Substitutions in a minibinder against a Xanthobacter RelE/ParE toxin

A leucine on one of the target's helices meets tyrosine, leucine and arginine side chains of the starting design, a 92-residue minibinder. The target is a type II toxin-antitoxin system RelE/ParE family toxin from Xanthobacter, or possibly one domain of it. All structures and binding effects here are computed, not measured.

Target sequence: MSFRLRATARRNIETIDAYLRAESPAAAVRTASRFLSTFERLSLFPYSGEPSSRPGVRVTAVPGTRYIVTYRVLPTRDVEVIAVIHSAQNRKT

Starting binder: MSSLSEYLEERGERIEEIKKFLESVTKDPEKVFSKLLKYGSKFRFADPPLSKEERKEYIDLLKFLIKHAKKKDKELAEFFKEDLKAVEKSEQ

Co-folded model of the target and the binder:
Amino acid sequence: MSFRLRATARRNIETIDAYLRAESPAAAVRTASRFLSTFERLSLFPYSGEPSSRPGVRVTAVPGTRYIVTYRVLPTRDVEVIAVIHSAQNRKT
Amino acid sequence: MSSLSEYLEERGERIEEIKKFLESVTKDPEKVFSKLLKYGSKFRFADPPLSKEERKEYIDLLKFLIKHAKKKDKELAEFFKEDLKAVEKSEQ
Repeated sequence: MSFRLRATARRNIETIDAYLRAESPAAAVRTASRFLSTFERLSLFPYSGEPSSRPGVRVTAVPGTRYIVTYRVLPTRDVEVIAVIHSAQNRKT
Repeated sequence: MSSLSEYLEERGERIEEIKKFLESVTKDPEKVFSKLLKYGSKFRFADPPLSKEERKEYIDLLKFLIKHAKKKDKELAEFFKEDLKAVEKSEQ
């Protein structure tokens, strides 16, 4: 089992990285590190995130950041990272 | 490495390769893999940092993996060597 990034998630990550590198290179490094650790955890424990309101889509927080990951488990048992968004953007009523 | 997303994608692709390799070199590949990820994360991010004992275990683990990977998968051996160099430099 492994992880891979959907195009949306790649764009999210690049945008976040560019923003953080302009504000604080140290924060950018820490956040990149937390993204990697989270994706690696999902590769070991694909169902460790919570189900979302969308069928087949799961969510998990990125520890130590305000970001969340949406993802799914593919038929191959690989994890597909769908999006990485700020937790305030994921507010649902 | 030109971007963060390319770096992360490359790391994701290696997870399956590492798991298969560990199955070939140890009787408890899941335990070794969990330890490798745990110590790698603690070293890389220092949150919390490796203890002196954990650092020694991590270095010994990386040396073991490099020794066995050289014969089977040169690219994977280089992957572990980069991590070992980084850990050893932080000690010196």

Each mutant is built on and compared with the reference, the best design so far. Substitutions are always in the binder, whose first and second helices supply most of the interface.

The first mutant has arginine in place of Leu4, which lies against target Ile13, Asp17 and Ala32, and lysine in place of Arg11, which touches target Leu36 and pairs with Glu40. With these applied, predicted binding is greatly reduced. No reliable complex emerges. A charge in the largely nonpolar seat of Leu4 may be costly, though the lysine could also contribute.

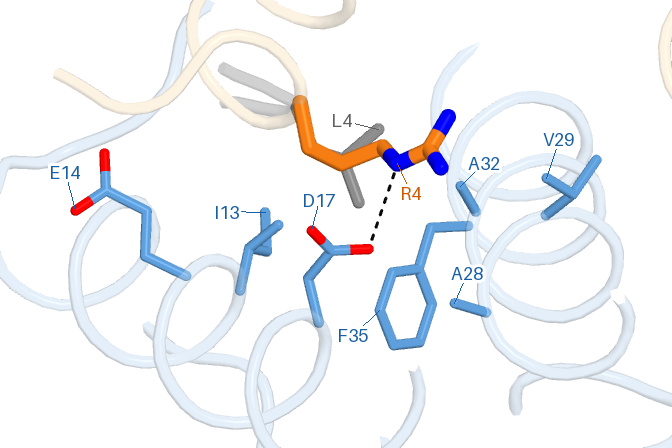
Arginine (orange) in place of Leu4 (gray), near target Ile13, Asp17 and Ala32 (blue). Only one of the repeated predictions is pictured each time, with dashes for its possible hydrogen bonds; the text follows the consensus of the predictions, so the two can differ.

Next come glutamine in place of Ser5, which touches target Arg10 and hydrogen-bonds to Glu14, and tryptophan in place of Gly12, which grazes target Ser2 and Phe3. The model suggests that these leave affinity far lower than before. The binding geometry is uncertain, but both positions may lack room for long side chains.

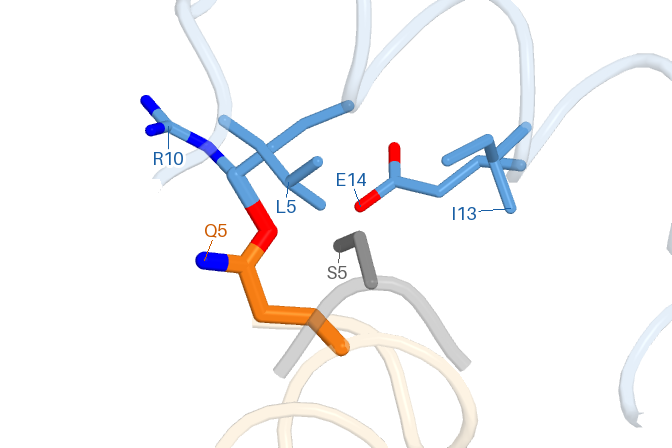
Glutamine in place of Ser5, near target Arg10, Ile13 and Glu14.

The third mutant has leucine in place of Ser5, beside target Arg10 and Glu14, and asparagine in place of Tyr7, which rests on target Leu36. Predicted binding is diminished, and the binder cannot be placed with confidence. Leucine gives up the serine hydroxyl and asparagine the aromatic ring, but their effects are inseparable here.

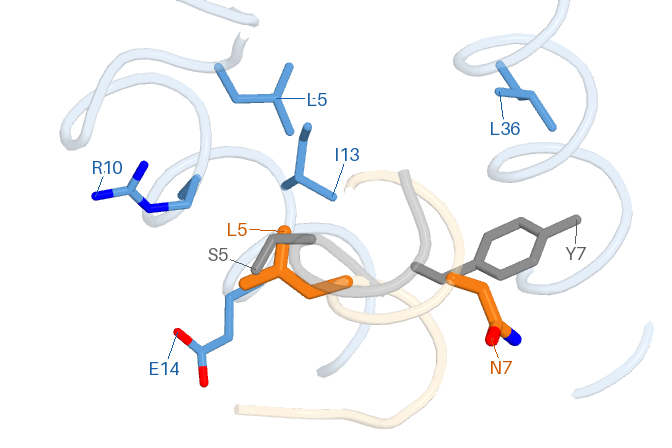
Leucine in place of Ser5 and asparagine in place of Tyr7, with target Arg10, Glu14 and Leu36.

Glutamate in place of Ser5, a hydrogen-bond partner of target Glu14, is combined with asparagine in place of Glu16, which bonds to the backbone of target Met1. After these substitutions, computed affinity is much lower. No dependable structure results, though repulsion between the new glutamate and target Glu14 is plausible.

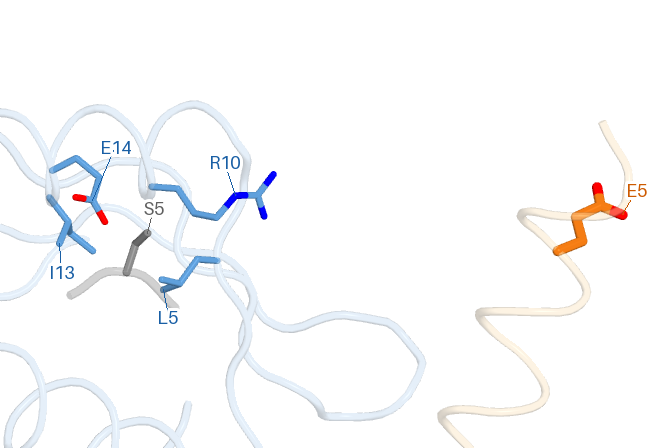
Glutamate in place of Ser5, overlaid on the reference pose near target Arg10 and Glu14.

Another mutant carries serine in place of Glu9, which touches target Arg4 and bonds to the Leu5 backbone, and tyrosine in place of Phe45, which lies over target Ser33 and Ser37. Binding is evaluated for the pair, which hurts it in the prediction. The complex is too uncertain to show why.

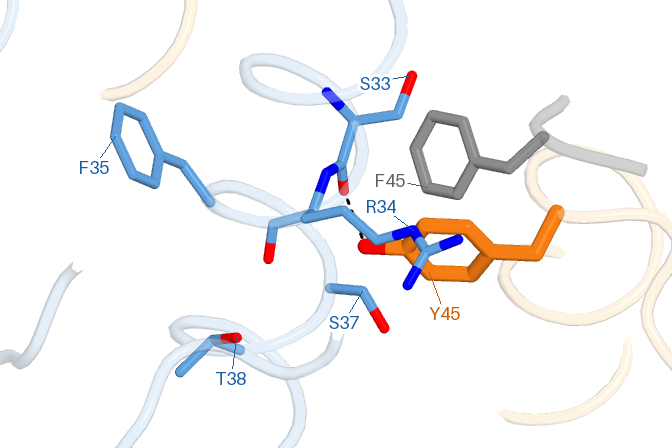
Tyrosine in place of Phe45, near target Ser33, Arg34 and Ser37.

Arginine in place of Ser3 and histidine in place of Ser41 alter residues that hydrogen-bond to target Glu14 and Ser37, respectively. This variant's modelled grip is looser than before, with no well-defined placement. Larger side chains may be unable to reproduce the short reach of a serine hydroxyl.

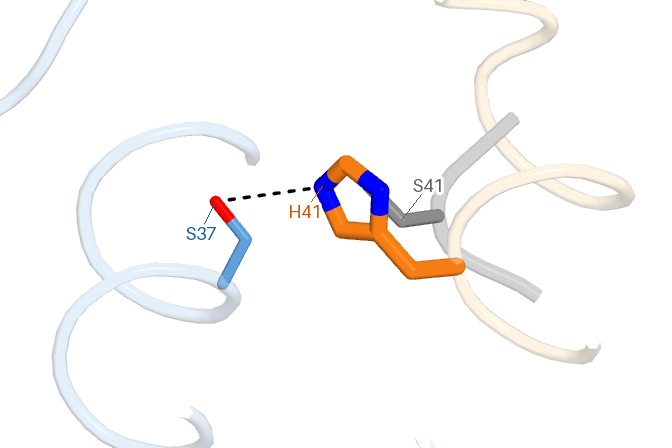
Histidine in place of Ser41, beside target Ser37.

The seventh mutant has tryptophan in place of Arg11, which contacts target Leu36 and Glu40, and tryptophan in place of Arg44, which has no persistent partner. With both applied, binding is expected to be reduced. The structure is unresolved, but tryptophan cannot supply the salt bridge to target Glu40, a possible cause.

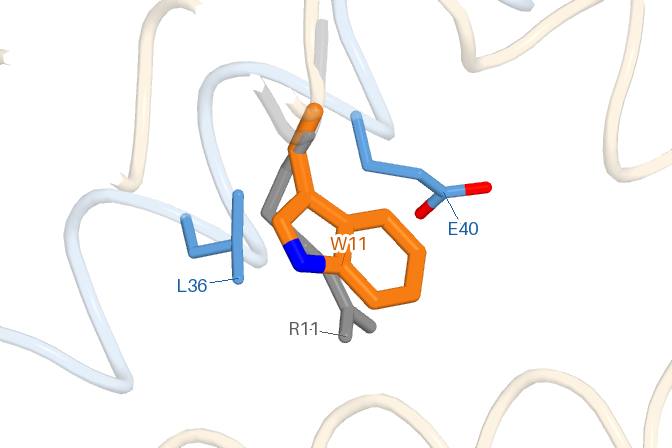
Tryptophan in place of Arg11, near target Leu36 and Glu40.

Phenylalanine in place of Glu30, which makes no lasting contact, accompanies glutamate in place of Phe45, which covers target Ser33 and Ser37. The model suggests that these leave affinity far higher than before, and the mutant becomes the reference. Binder Phe30 settles against target Leu44 and Phe45, while binder Glu45 touches target Arg34 and hydrogen-bonds to Ser37. Binder Leu8 also reaches target Phe39, and binder Arg44 meets target Leu36. The exchange appears to match a ring to a nonpolar patch and a carboxylate to a polar one, although neither is tested alone.

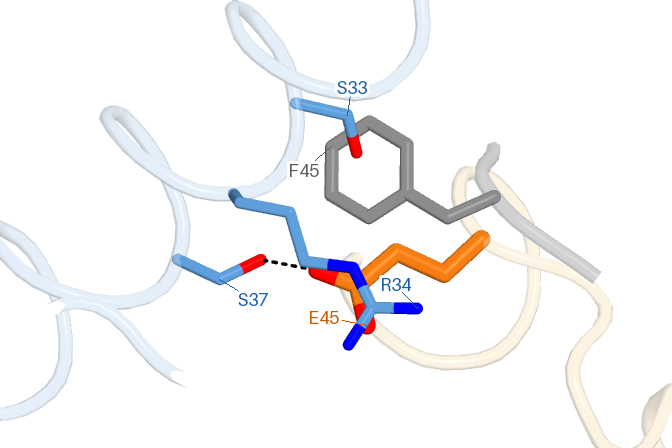
Glutamate in place of Phe45, with target Ser33, Arg34 and Ser37.

The ninth mutant has valine in place of Ser5, beside target Arg10 and Glu14; alanine in place of Gly12, whose backbone bonds to target Ser2; and glutamate in place of Lys20, which has no stable contact. Predicted binding is enhanced, and all three are carried forward. Val5 adds contact with target Ile13, and Ala12 keeps the backbone bond while touching target Phe3. Binder Glu20 stays unengaged. Compact nonpolar groups probably fill small gaps, outweighing the hydrogen bonds lost at binder positions 3, 5 and 9.

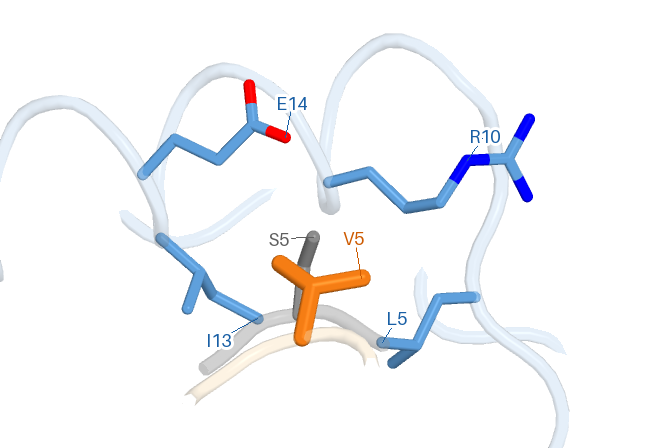
Valine in place of Ser5, with target Arg10, Ile13 and Glu14.

Asparagine in place of Ser2, leucine in place of Ala12 and glutamate in place of Lys19 alter residues touching target Glu14, Ser2 and Phe3, and Met1, respectively. After these substitutions, predicted affinity is much lower. Leu12 reaches target Phe39 but loses the backbone bond, while Asn2 and Glu19 only brush the target. Binder Arg11 loses its salt bridge, and binder Ile15 leaves target Ser2 and Phe3. Bulk at position 12 may displace the helix, consistent with the earlier tryptophan mutant.

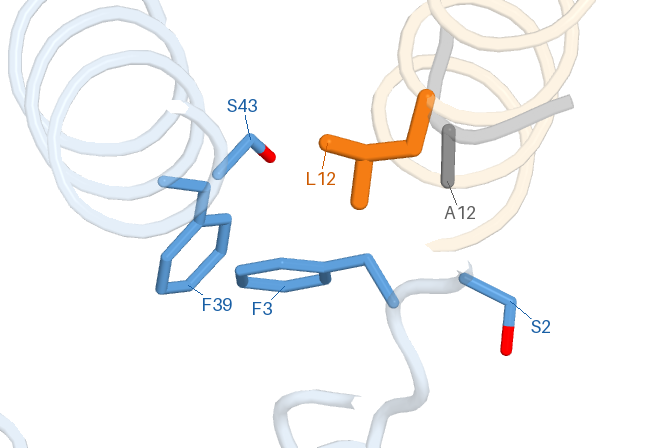
Leucine in place of Ala12, near target Ser2, Phe3 and Phe39.

Next are phenylalanine in place of Leu8, which sits among target Ile13, Leu36 and Phe39, and arginine in place of Leu37, which rests on target Glu40 and Leu44. Evaluated computationally, the pair hurts binding severely. Phe8 additionally touches target Phe3, Leu5, Ala32 and Phe35, but Arg37 abandons target Leu44, and the bond between binder Ser41 and target Ser37 disappears. The ring's wider contact may reflect crowding, or the arginine may cost more than the ring gains.

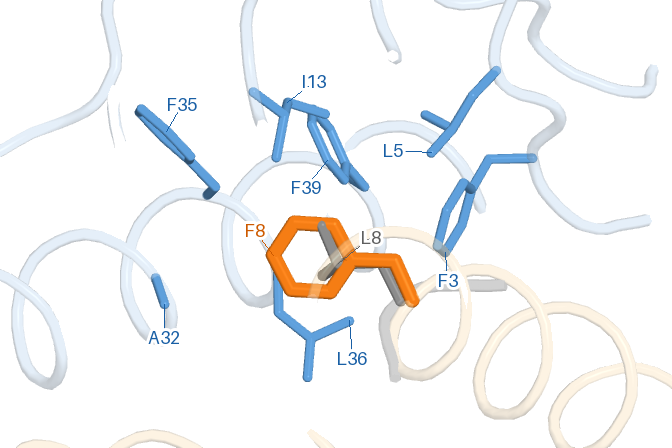
Phenylalanine in place of Leu8, among target Phe3, Ile13, Phe35, Leu36 and Phe39.

The twelfth mutant has arginine in place of Tyr7, which touches target Leu36; isoleucine in place of Glu9, now paired with target Arg10; and asparagine in place of Glu45, which engages target Ser33, Arg34 and Ser37. Its predicted grip is scarcely tighter or looser than before, so the reference stands. Arg7 disengages and Ile9 makes only glancing contact. Asn45 loses the salt bridge to target Arg34 but bonds to both serines, suggesting that hydrogen bonding matters more there than charge.

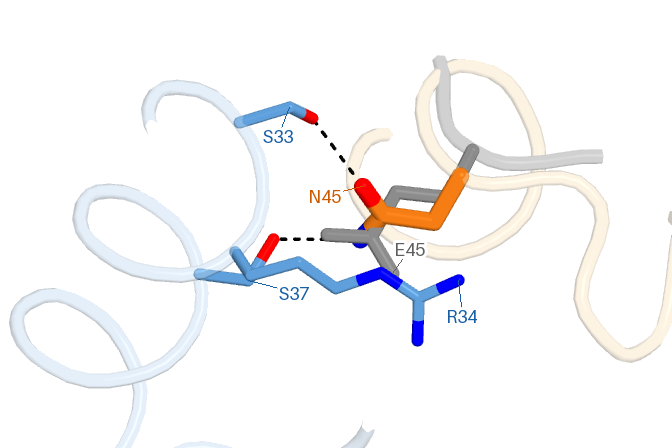
Asparagine in place of Glu45, with target Ser33, Arg34 and Ser37.

Leucine in place of Phe33, which lies against target Leu44, comes with glutamate in place of Asp47, which pairs with target Arg34. With these applied, modelled binding is enhanced, and this mutant becomes the reference. Both residues keep their partners, while binder Phe30 gains target Met1 and binder Ser34 gains target Leu44, though some other contacts lapse. The smaller leucine may let the second helix settle closer, but the longer acid could also help.

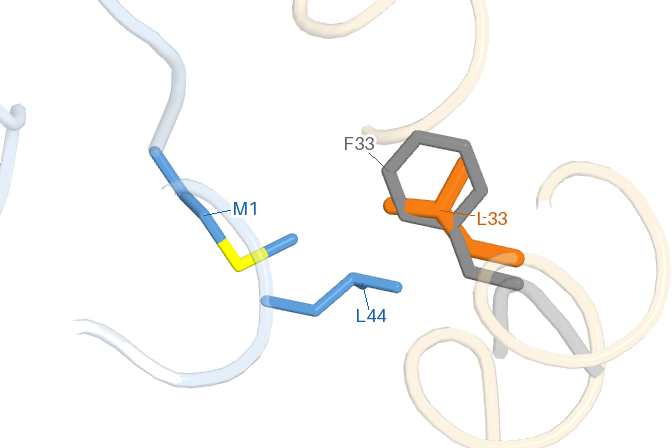
Leucine in place of Phe33, near target Met1 and Leu44.

Leucine in place of Ile15, which touches target Ser2 and Phe3, is paired with lysine in place of Glu16, which bonds to the target Met1 backbone near the like-charged Asp78. The model suggests that these leave affinity about where it was, and neither is kept. Both new residues touch only target Ser2, and the contacts just gained by binder Phe30 and Ser34 vanish. Relief of repulsion may offset the losses.

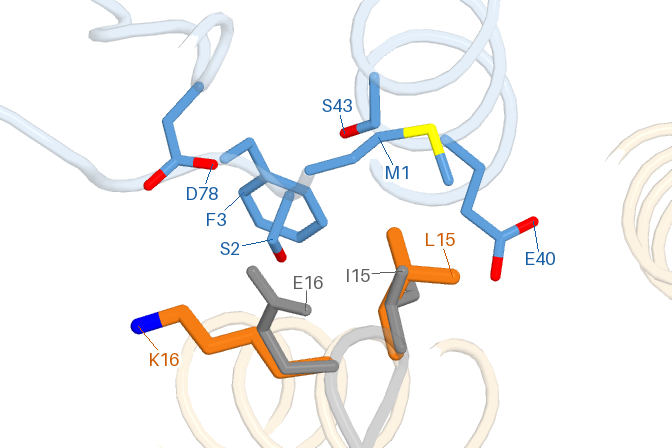
Leucine in place of Ile15 and lysine in place of Glu16, near target Met1, Ser2, Phe3 and Asp78.

Another mutant has tyrosine in place of Val5, which contacts target Arg10, Ile13 and Glu14; valine in place of Phe30, which spans target Met1, Leu44 and Phe45; and tryptophan in place of Ser34, beside target Leu44. Predicted binding is sharply diminished, and no trustworthy complex forms. Crowding at positions 5 and 34 and lost coverage at position 30 are all possible causes.

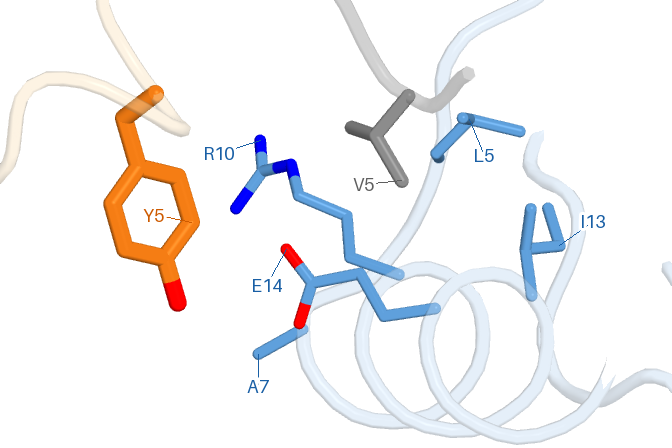
Tyrosine in place of Val5, overlaid on the reference pose near target Arg10, Ile13 and Glu14.

Isoleucine in place of Leu4, seated on target Ile13, Asp17 and Ala32, is combined with methionine in place of Glu47, the salt-bridge partner of target Arg34. After these substitutions, computed affinity is far lower, and the arrangement is uncertain. Methionine cannot pair with arginine, and isoleucine's branching may fit poorly where leucine sits.

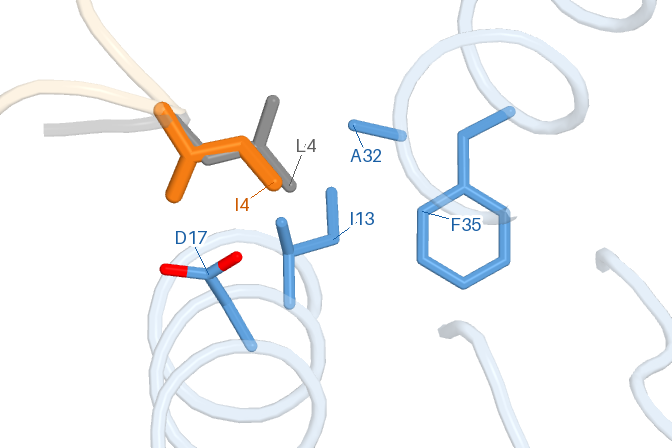
Isoleucine in place of Leu4, near target Ile13, Asp17, Ala32 and Phe35.

The best design is the thirteenth mutant, with a confidently modelled interface and far stronger predicted binding than the start. It carries forward Val5, Ala12, Glu20, Phe30, Leu33, Glu45 and Glu47.

Final binder: MSSLVEYLEERAERIEEIKEFLESVTKDPFKVLSKLLKYGSKFREAEPPLSKEERKEYIDLLKFLIKHAKKKDKELAEFFKEDLKAVEKSEQ

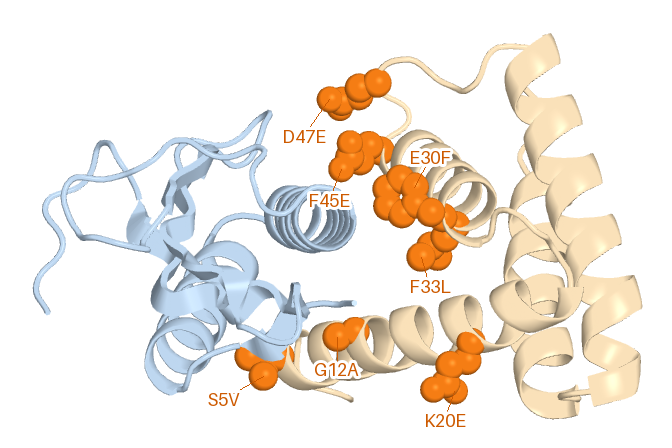
The final complex, with the target pale blue, the binder pale orange and side chains that differ from the start as orange spheres.

Although every substitution is tested alongside others, the predictions favor a consistent pattern. On the binder's first helix, Leu4 and Leu8 cover target Ile13, Ala32, Leu36 and Phe39, with compact valine and alanine at positions 5 and 12 and Arg11 facing target Glu40. On the second, Phe30, Leu33 and Leu37 gather around target Leu44. Target Ser33, Arg34 and Ser37 suit polar partners: serine at binder position 41, glutamate or asparagine at 45, and an acid at 47. Positions 7, 9, 15 and 16 appear more tolerant. The predictions argue against long or bulky side chains at 5 and 12, an aromatic ring at 8 or 45, positive charge at 4 or 37, and removing the charges at 11 and 47.